# Antibody substitutions against a bacteriophage protein

The target is a bacteriophage protein from Pseudomonadota: MAELVRSKTISLVKPIAHDASKTTYEVVELSEPTLLQVQQFYDEQTKSGSLSGMGLLIALVSGVPREAIKKMAFTDYKACEVYMMRFLAYSPTGDDGAK

The starting antibody Fv, numbered sequentially along each chain, is: VH: EVQLVESGGGLVQPGGSLRLSCAASGFTFSRYWMNWVRQAPGKGLEWVGEILYEGTDYTTHYAESVKGRFTISRDDSKNSLYLQMNSLKTEDTAVYYCARATIRIISAPDQDDLEHPWGQGTTVTVSS VL: DIVMTQTPLSLSVTPGQPASISCKSSQSVVYNNKYIFLNWVLQKPGQSPQRLIYEASKRQSGVPDRFSGSGSGTDFTLKISRVEAEDVGVYYCMQYFTHTTFGQGTKLEIK

Computed backbone of the complex, before any changes:
């Protein structure tokens, strides 16, 4: 567990659909966000709250449309949030006491 | 192999009711949107309606010609699709097919190899 | 509803010659300049319909490469480079952008 993996595929317990593109997502592939994506996350969080901000970040890094992300079962959302928060809370100081 | 098998067709009088079934096998039925399509004797294909999946609370849509009279349902635990037909008219006489909808499924691993996405059809005859 | 118009409605072709079927939709069936919601379906005599082409140009597994689909927006074409006896039947275009609608069908015969 000690190392931060730069991408991760999350299997959804409840698949989500984007009706307009006729696409069903059974997985969401997450990756390390860019600085711009993190900025968009914080701007949206300030504007519309933490759920809206994290939903946008998940959409940005995964390429899954935001309309489909809004349909996620909350436990699937929390799995994504936990992973993404490891990047947002990352510290280069190397706290060896973790774990 | 992918199979769809319709059943429940028959002869019925105008104003009557009939319930069609479609049994699915060889694929993960719950992942797919499903269509009913019919074909009147000597005529072309006509879409009857669709049913989506659990994530949309099984949203349905119907052709105007059958709206209010036909109801589509599915039971994912039994891999079955249903068409309840009420207030039948002579113009409902047709062969009824079930078919998988064309959709993209993003999963790991990706697998979708469709040989025959349509069933063989079941015949409904509405006459006095 | 999106109306699908096929031309011709009937086609009689000498074996080995090419055939071409046109399909026009009353409005675009392309989403986000990327996803084309158009299929071609063949119904051989006495058989159920079977998908030949999906997303306008993608051949279903097992479909010979003499079949090709093309087009975008509202105008679509199915071509058969060399018609064979087994190709007889009725060809339908269908859109699945908004609900589903079929063209009238094009009957292909060998002369």
């Amino acid at each position: 567990m000690a190392e931060l993996v730069r991408s991760k595929t999350i299997s959804l317990v409840k698949p989500i659909a984007h009706d307009a593109s006729k696409t069903t997502y059974e997985v969401v592939e997450l990756s390390e966000p860019t600085l711009l994506q993190v900025q968009q996350f914080y701007d949206e969080q300030t504007k519309s709250g933490s759920l809206s901000g994290m939903g946008l970040l998940i959409a940005l890094v995964s390429g899954v449309p935001r309309e489909a992300i809004k349909k996620m079962a909350f436990t699937d959302y929390k799995a994504c949030e936990v992973y993404m928060m490891r990047f947002l809370a990352y510290s280069p100081t190397g706290d060896d006491g973790a774990k | 192999e992918v199979q769809l098998v319709e059943s429940g067709g028959g002869l019925v009088q105008p104003g009557g009711s009939l319930r069609l079934s479609c049994a699915a096998s060889g694929f993960t039925f719950s992942r797919y949107w499903m269509n009913w399509v019919r074909q009147a004797p000597g005529k072309g294909l006509e879409w009857v309606g669709e049913i989506l999946y659990e994530g949309t609370d099984y949203t349905t849509h119907y052709a105007e010609s059958v709206k209010g009279r036909f109801t589509i349902s599915r039971d994912d635990s039994k891999n079955s699709l249903y068409l309840q037909m009420n207030s039948l008219k002579t113009e409902d006489t047709a062969v009824y097919y079930c078919a998988r909808a064309t959709i993209r499924i993003i999963s790991a691993p990706d697998q979708d190899d469709l040989e025959h996405p349509w069933g063989q059809g079941t015949t409904v005859t509405v006459s006095s | 509803d999106i109306v699908m118009t096929q031309t011709p409605l009937s086609l009689s072709v000498t074996p080995g010659q090419p055939a071409s079927i046109s399909c026009k939709s009353s409005q675009s069936v392309v989403y986000n300049n990327k996803y084309i919601f158009l299929n071609w379906v063949l119904q051989k005599p006495g058989q159920s319909p079977q998908r030949l082409i999906y997303e306008a140009s993608k051949r279903q597994s097992g479909v010979p490469d003499r079949f090709s689909g093309s087009g975008s927006g509202t105008d679509f074409t199915l071509k058969i480079s060399r018609v064979e006896a087994e190709d007889v039947g009725v060809y339908y275009c269908m859109q699945y952008f908004t609900h589903t609608t079929f063209g009238q069908g094009t009957k292909l015969e060998i002369k």

All structures and binding effects described here are computed predictions, not experimental measurements.

## The heavy-chain loops along target D19 to E26

The first step, heavy T56S, increases predicted affinity. In this CDR-H2 position, threonine only grazes target D19, whereas serine forms a hydrogen bond with it. Both carry a hydroxyl, but without the neighboring methyl group it may turn toward the carboxylate more easily. Although heavy Y53 loses its packing against target P15, the variant becomes the running best.

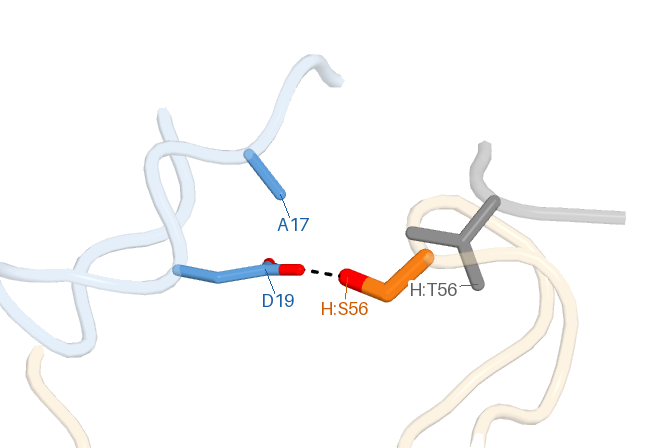
Heavy T56S beside target A17 and D19, with the old side chain in gray, the new one in orange and target residues in blue. These views use one predicted model apiece and draw its polar contacts as dashes; the discussion ignores those that don't recur across predictions.

Heavy I103F, in CDR-H3, is predicted to bind worse and is dropped. Isoleucine rests against target K22, and the larger ring reaches target T23 and T24 as well. However, light Y96 loses its backbone hydrogen bond to target K22, suggesting that the extra bulk disturbs how the two chains hold this lysine.

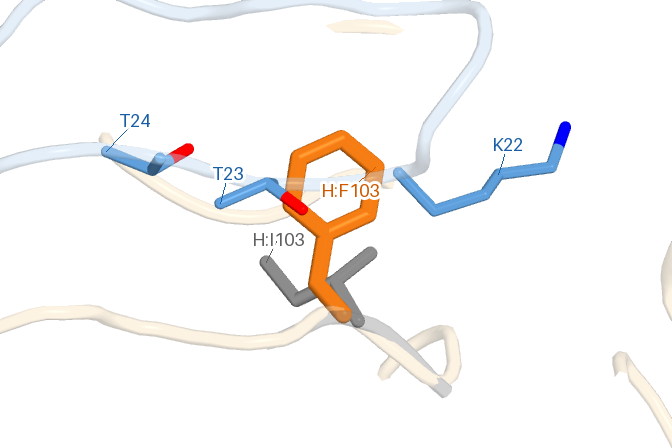
Heavy I103F with target K22, T23 and T24.

One position along, heavy R104K is computed to be unfavorable. Lysine preserves the positive charge, the backbone hydrogen bonds to target K22 and T24, and the packing against target T23. It lacks arginine's hydrogen bond to that threonine, a plausible source of the cost. The running best keeps arginine.

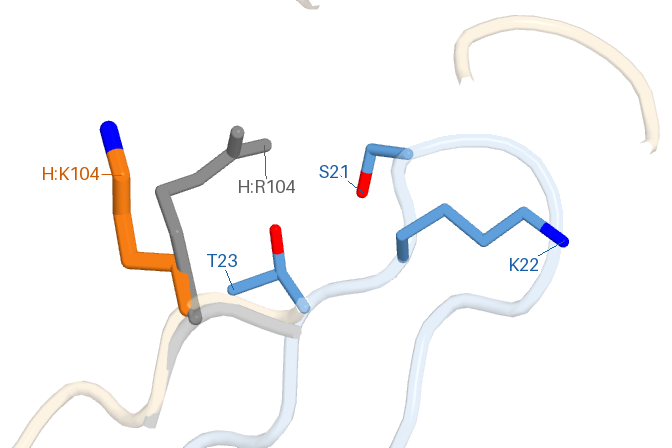
Heavy R104K beside target S21, K22 and T23.

With heavy I105V, predicted affinity decreases, so isoleucine stays. Both side chains lie against target E26, and no contact disappears outright. Valine is one carbon smaller and may cover the aliphatic part of the glutamate less well.

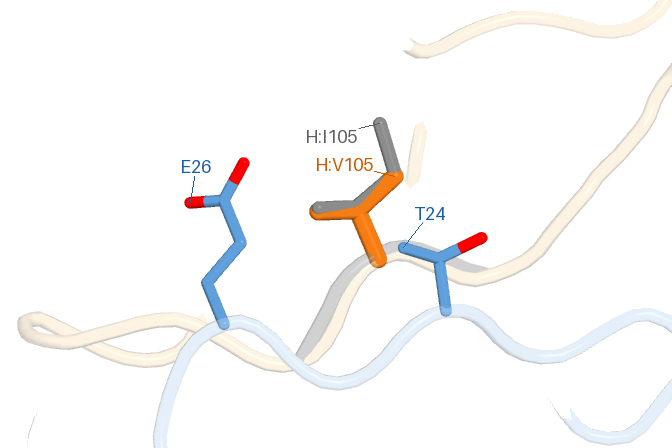
Heavy I105V near target T24 and E26.

Heavy R104T is predicted to bind worse than the running best and is set aside. Like lysine, threonine retains the backbone pairing with target K22 and T24 and touches target T23 without hydrogen bonding to it. Two quite different replacements share this loss, which supports a contribution from arginine's bond.

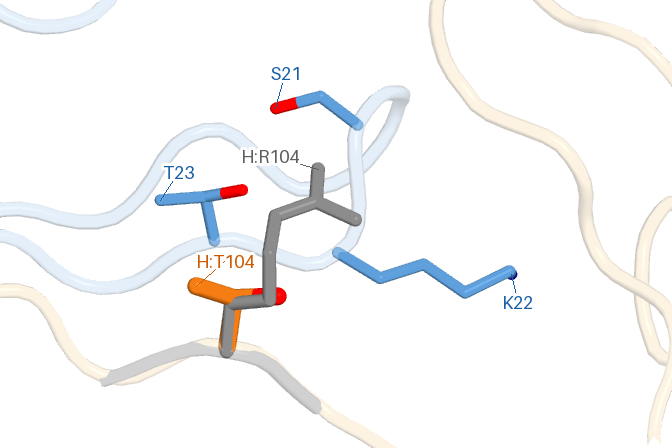
Heavy R104T with target S21, K22 and T23.

The pair heavy W33H + heavy I106W sharply decreases predicted affinity and is discarded. In the running best, heavy W33 of CDR-H1 lies against target D19 and K22. Heavy I106 contacts target T23 and Y25 while pairing its backbone with target T24, E26 and V27. The variant cannot be placed reliably on the target, so its contacts are unknown. Lost aromatic surface at one site or crowding at the other could be responsible.

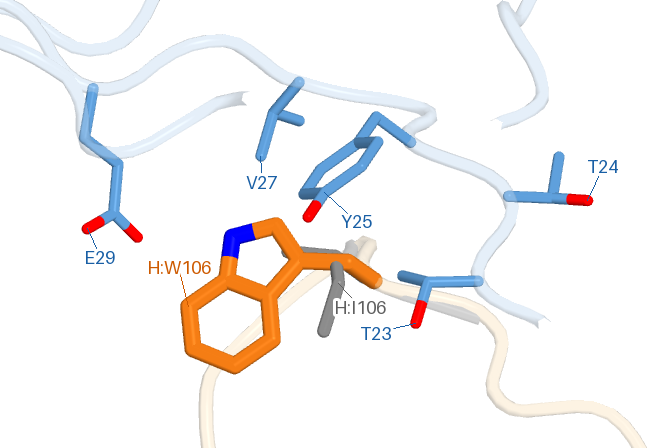
Heavy I106W among target T23, T24, Y25, V27 and E29.

Heavy T102E leaves predicted affinity essentially unchanged and is not adopted. Threonine and glutamate both make only marginal contact with target K22 from this CDR-H3 position. No salt bridge forms, so the new negative charge is probably poorly placed to use the lysine.

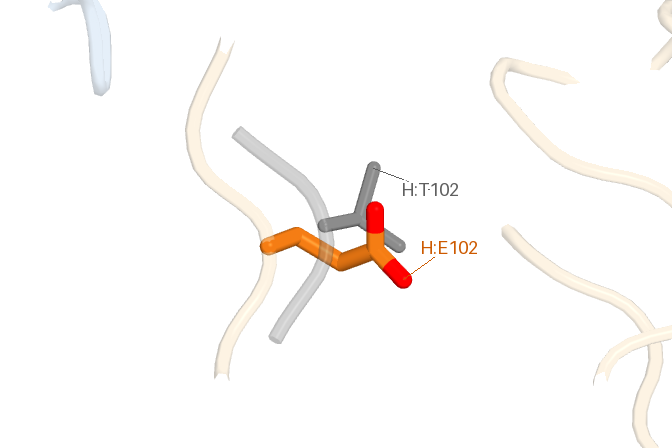
Heavy T102E, with no target residue close enough to be drawn.

## Heavy CDR-H1 and CDR-H2 near target P15 and A17

Heavy R31N is computed to be strongly unfavorable. The CDR-H1 arginine forms a salt bridge with target E26, while the shorter, neutral asparagine sits against target P15 instead. Heavy Y53 also trades its packing against target T24 for a hydrogen bond to the backbone of target A17. These new contacts apparently cannot replace the charge pair, and arginine is retained.

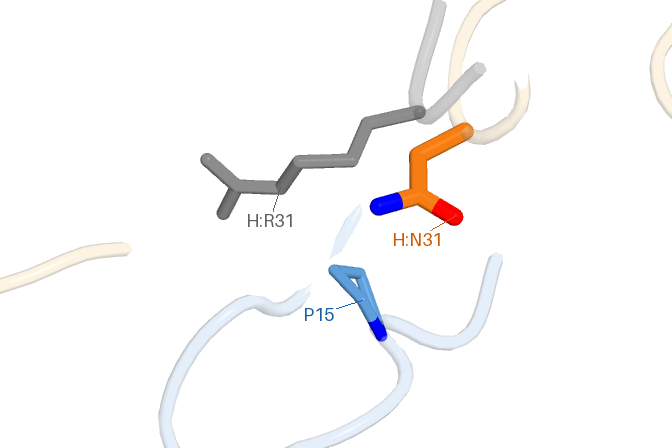
Heavy R31N near target P15, with the old binder laid onto the new pose.

Heavy Y53S is predicted to bind better. The CDR-H2 tyrosine leans on target A17 and T24, whereas serine scarcely reaches even the latter. The contacts alone do not explain the gain, though the ring may have cost more in crowding than it returned in packing. This substitution joins heavy T56S in the running best.

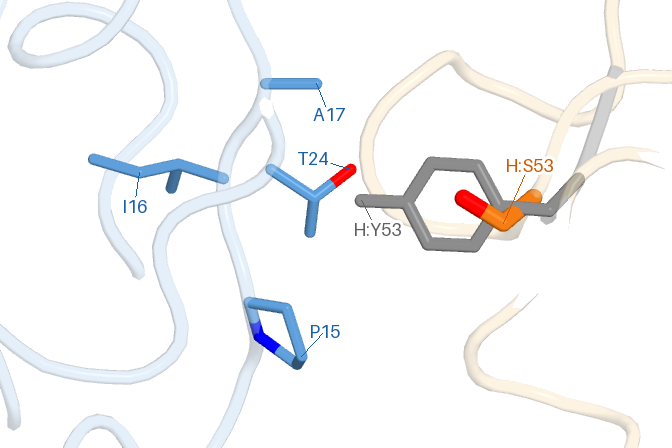
Heavy Y53S with target P15, I16, A17 and T24.

## Both chains around target D19 to K22

Combining heavy R104K + light F97R has little net effect on predicted affinity, and neither is kept. Heavy K104 again lacks the hydrogen bond to target T23. In CDR-L3, light R97 maintains the backbone hydrogen bond that phenylalanine makes to target K22. The earlier cost of lysine may be offset by the partner substitution or softened by heavy S53; the contacts do not say which.

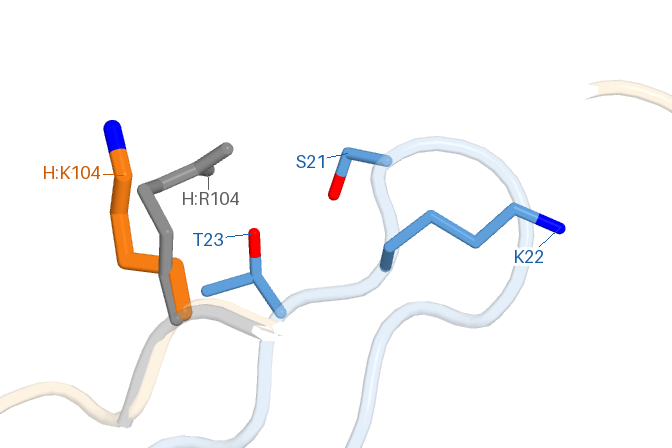
Heavy R104K next to target S21, K22 and T23.

On its own, light F97L is computed to be about neutral. The hydrogen bond to target K22 survives with leucine, just as with arginine. A bond made through the main chain needs no particular side chain, which probably explains this tolerance. Phenylalanine stays in the running best.

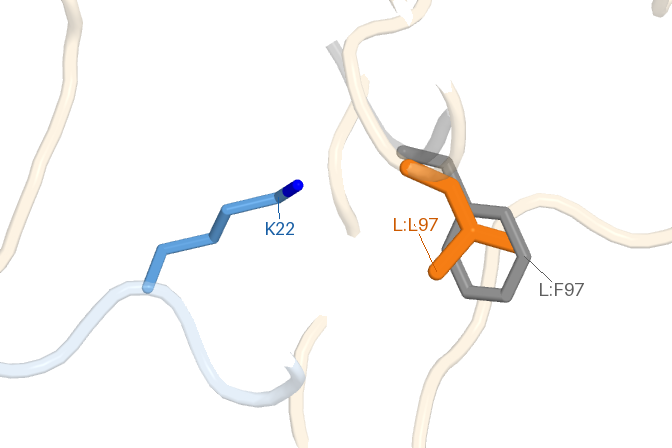
Light F97L beside target K22.

Heavy L52R + heavy R104K is predicted to bind about as well as the running best, which stands. In CDR-H2, leucine hardly meets target D19, but arginine packs against it and forms a salt bridge. It also brings positive charge close to target K22, while heavy K104 gives up the hydrogen bond to target T23. These gains and costs may roughly cancel.

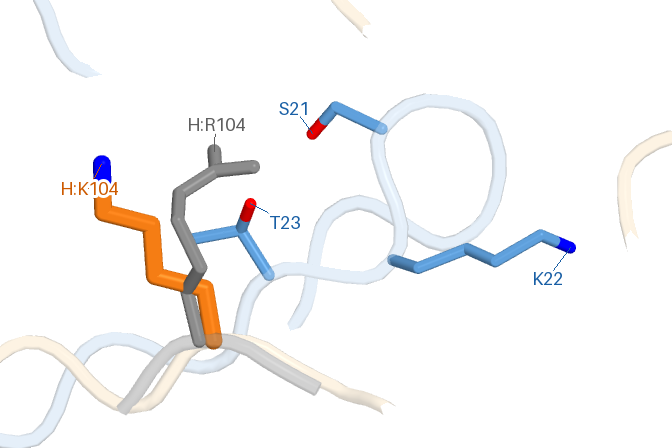
Heavy R104K alongside target S21, K22 and T23.

For heavy W33H + light Y31Q, predicted affinity decreases steeply, and the pair is rejected. Tryptophan's packing against target D19 and K22 dwindles to a faint contact between histidine and the aspartate. In CDR-L1, tyrosine covers target A20 and S21, but glutamine only brushes the alanine. Heavy I103 also loses its contact with target K22, and heavy I106 its backbone bond to target V27. The large rings may help seat the wider interface, although this step cannot separate their roles.

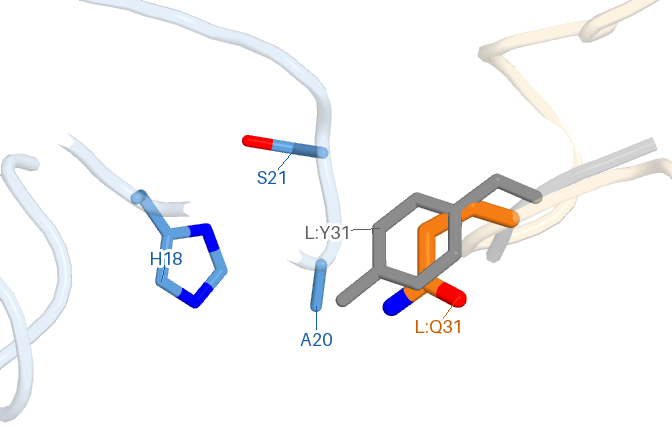
Light Y31Q with target H18, A20 and S21.

## Heavy CDR-H3 and light CDR-L1

Heavy I105H is computed to be unfavorable and is not carried forward. Histidine exchanges isoleucine's packing against target E26 for a hydrogen bond to target T24, and heavy E54 gains contact with target K14. Together with the valine result, this suggests that an aliphatic side chain of sufficient reach is worth more here than an added polar bond.

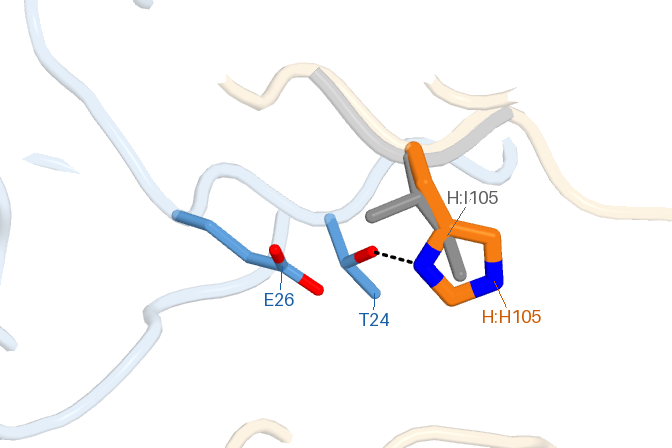
Heavy I105H near target T24 and E26.

Predicted affinity holds roughly steady with heavy R104K + heavy D112E, leaving the running best as it is. Lysine keeps the backbone bonds to target K22 and T24 but loses both the hydrogen bond and the packing with target T23. Neither acidic residue at heavy position 112 engages the target consistently. Elsewhere, heavy E54 meets target K14 and heavy G55 pairs its backbone with target A17, which may compensate.

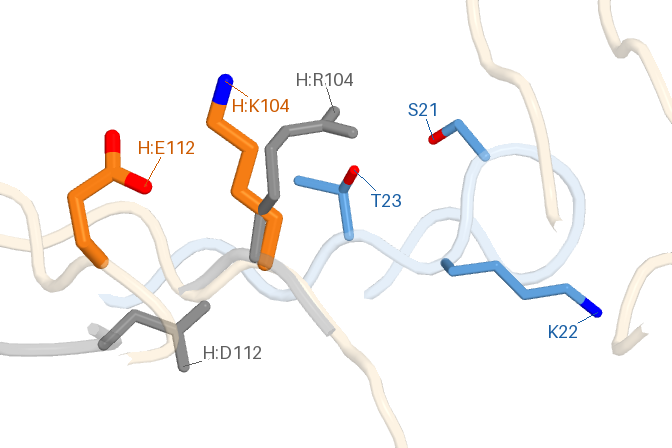
Heavy R104K + heavy D112E, shown with target S21, K22 and T23.

Heavy R104K + heavy Q111P is computed to be favorable, and both substitutions enter the running best. Lysine again keeps only the backbone bonds, and neither glutamine nor proline at heavy position 111 makes lasting contact with the target. Heavy I106 loses its packing against target T23 and its backbone bond to target V27. In CDR-H2, the heavy E54 and G55 contacts of the previous step reappear, now joined by a salt bridge from heavy D57 to target K14.

Proline restricts the backbone and may shape CDR-H3 so that the antibody sits differently. Lysine gives no net gain in its other variants, which points toward proline, but heavy Q111P is not tested alone and the credit belongs to the pair.

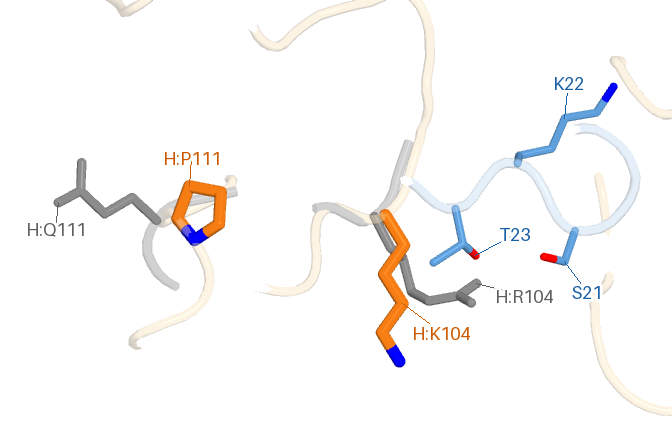
Heavy R104K + heavy Q111P, shown with target S21, K22 and T23.

Heavy S107Y + light Y35S is predicted to bind far worse and is dropped. At heavy position 107, tyrosine still touches target E26 but loses serine's hydrogen bond to it. At light position 35, serine fails to keep tyrosine's contact with target S21. Light Y31 also loses its packing against target H18, although heavy I106 regains target T23. Either the misplaced hydroxyl or the missing CDR-L1 ring could account for the decline.

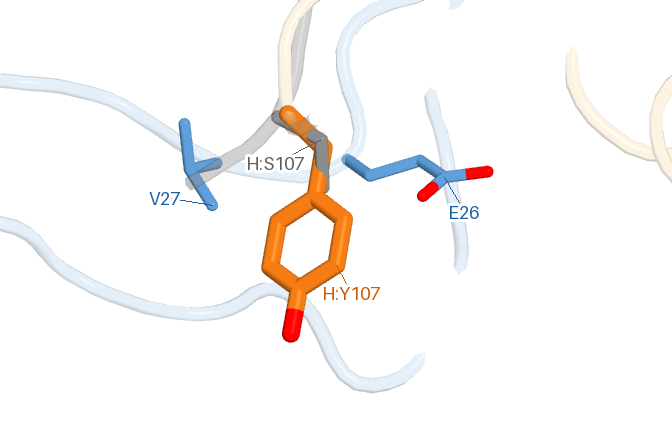
Heavy S107Y beside target E26 and V27.

With heavy K104D + light Y31L, predicted affinity decreases greatly, and the running best is unchanged. Beforehand, heavy K104 pairs with the backbone of target K22 and T24, and light Y31 spans target H18, A20 and S21. The variant has no dependable modelled arrangement on the target. Aspartate reverses the charge and generally suits extended strands poorly, while leucine lacks a flat aromatic face, but both explanations are conjecture.

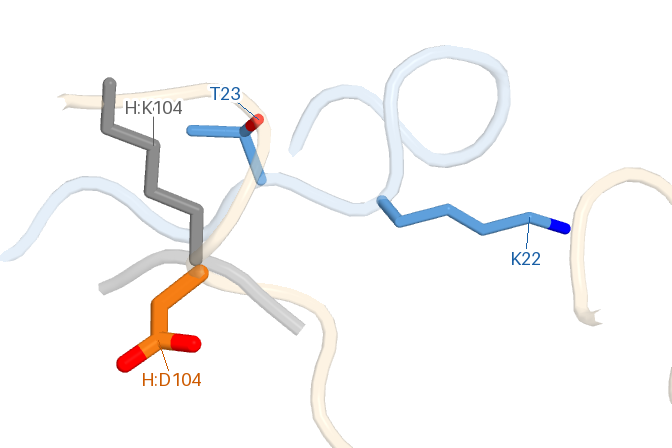
Heavy K104D near target K22 and T23, with the variant laid onto the earlier design's pose.

## The interface as a whole

The best design of the series carries heavy Y53S + heavy T56S + heavy R104K + heavy Q111P. It has a confidently modelled interface and is predicted to bind far better than the start.

Its sequence is: VH: EVQLVESGGGLVQPGGSLRLSCAASGFTFSRYWMNWVRQAPGKGLEWVGEILSEGSDYTTHYAESVKGRFTISRDDSKNSLYLQMNSLKTEDTAVYYCARATIKIISAPDPDDLEHPWGQGTTVTVSS VL: DIVMTQTPLSLSVTPGQPASISCKSSQSVVYNNKYIFLNWVLQKPGQSPQRLIYEASKRQSGVPDRFSGSGSGTDFTLKISRVEAEDVGVYYCMQYFTHTTFGQGTKLEIK

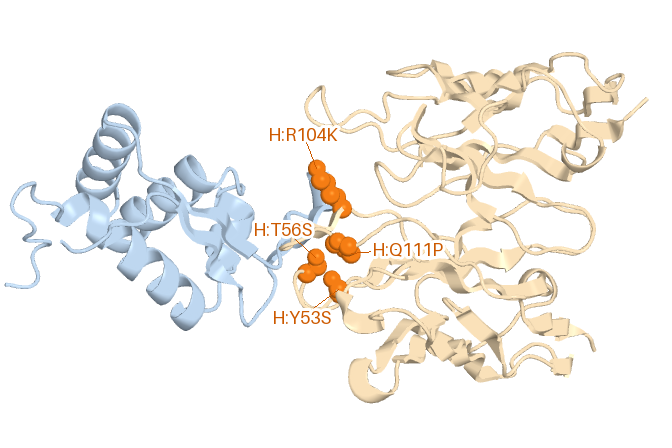
The whole final complex, with the target in pale blue, the binder in pale orange and side chains that differ from the start as orange spheres.

The predictions favor a CDR-H3 that pairs its backbone with target K22, T24 and E26 through heavy positions 104 and 106, with isoleucine at heavy 103 and 105. At heavy 104, arginine is preferred in single substitutions, while lysine is favored in combination with heavy P111. Target E26 is best served by a positive partner at heavy 31, and it also accepts a hydrogen bond from heavy S107.

Around target H18 to K22, the favored designs keep the aromatic side chains of heavy W33 and light Y31, Y35 and F37, although the first three are changed only in pairs and the last is untested. In CDR-H2, the predictions favor small serines at heavy 53 and 56, the latter bonding to target D19, while the acidic heavy D57 meets target K14. Heavy 102 and light 97 appear tolerant.

The predictions argue against removing the charge at heavy 31, placing a bulky ring at heavy 103, making heavy 105 shorter or polar, and using combinations that take large aromatic rings away from CDR-H1 or CDR-L1.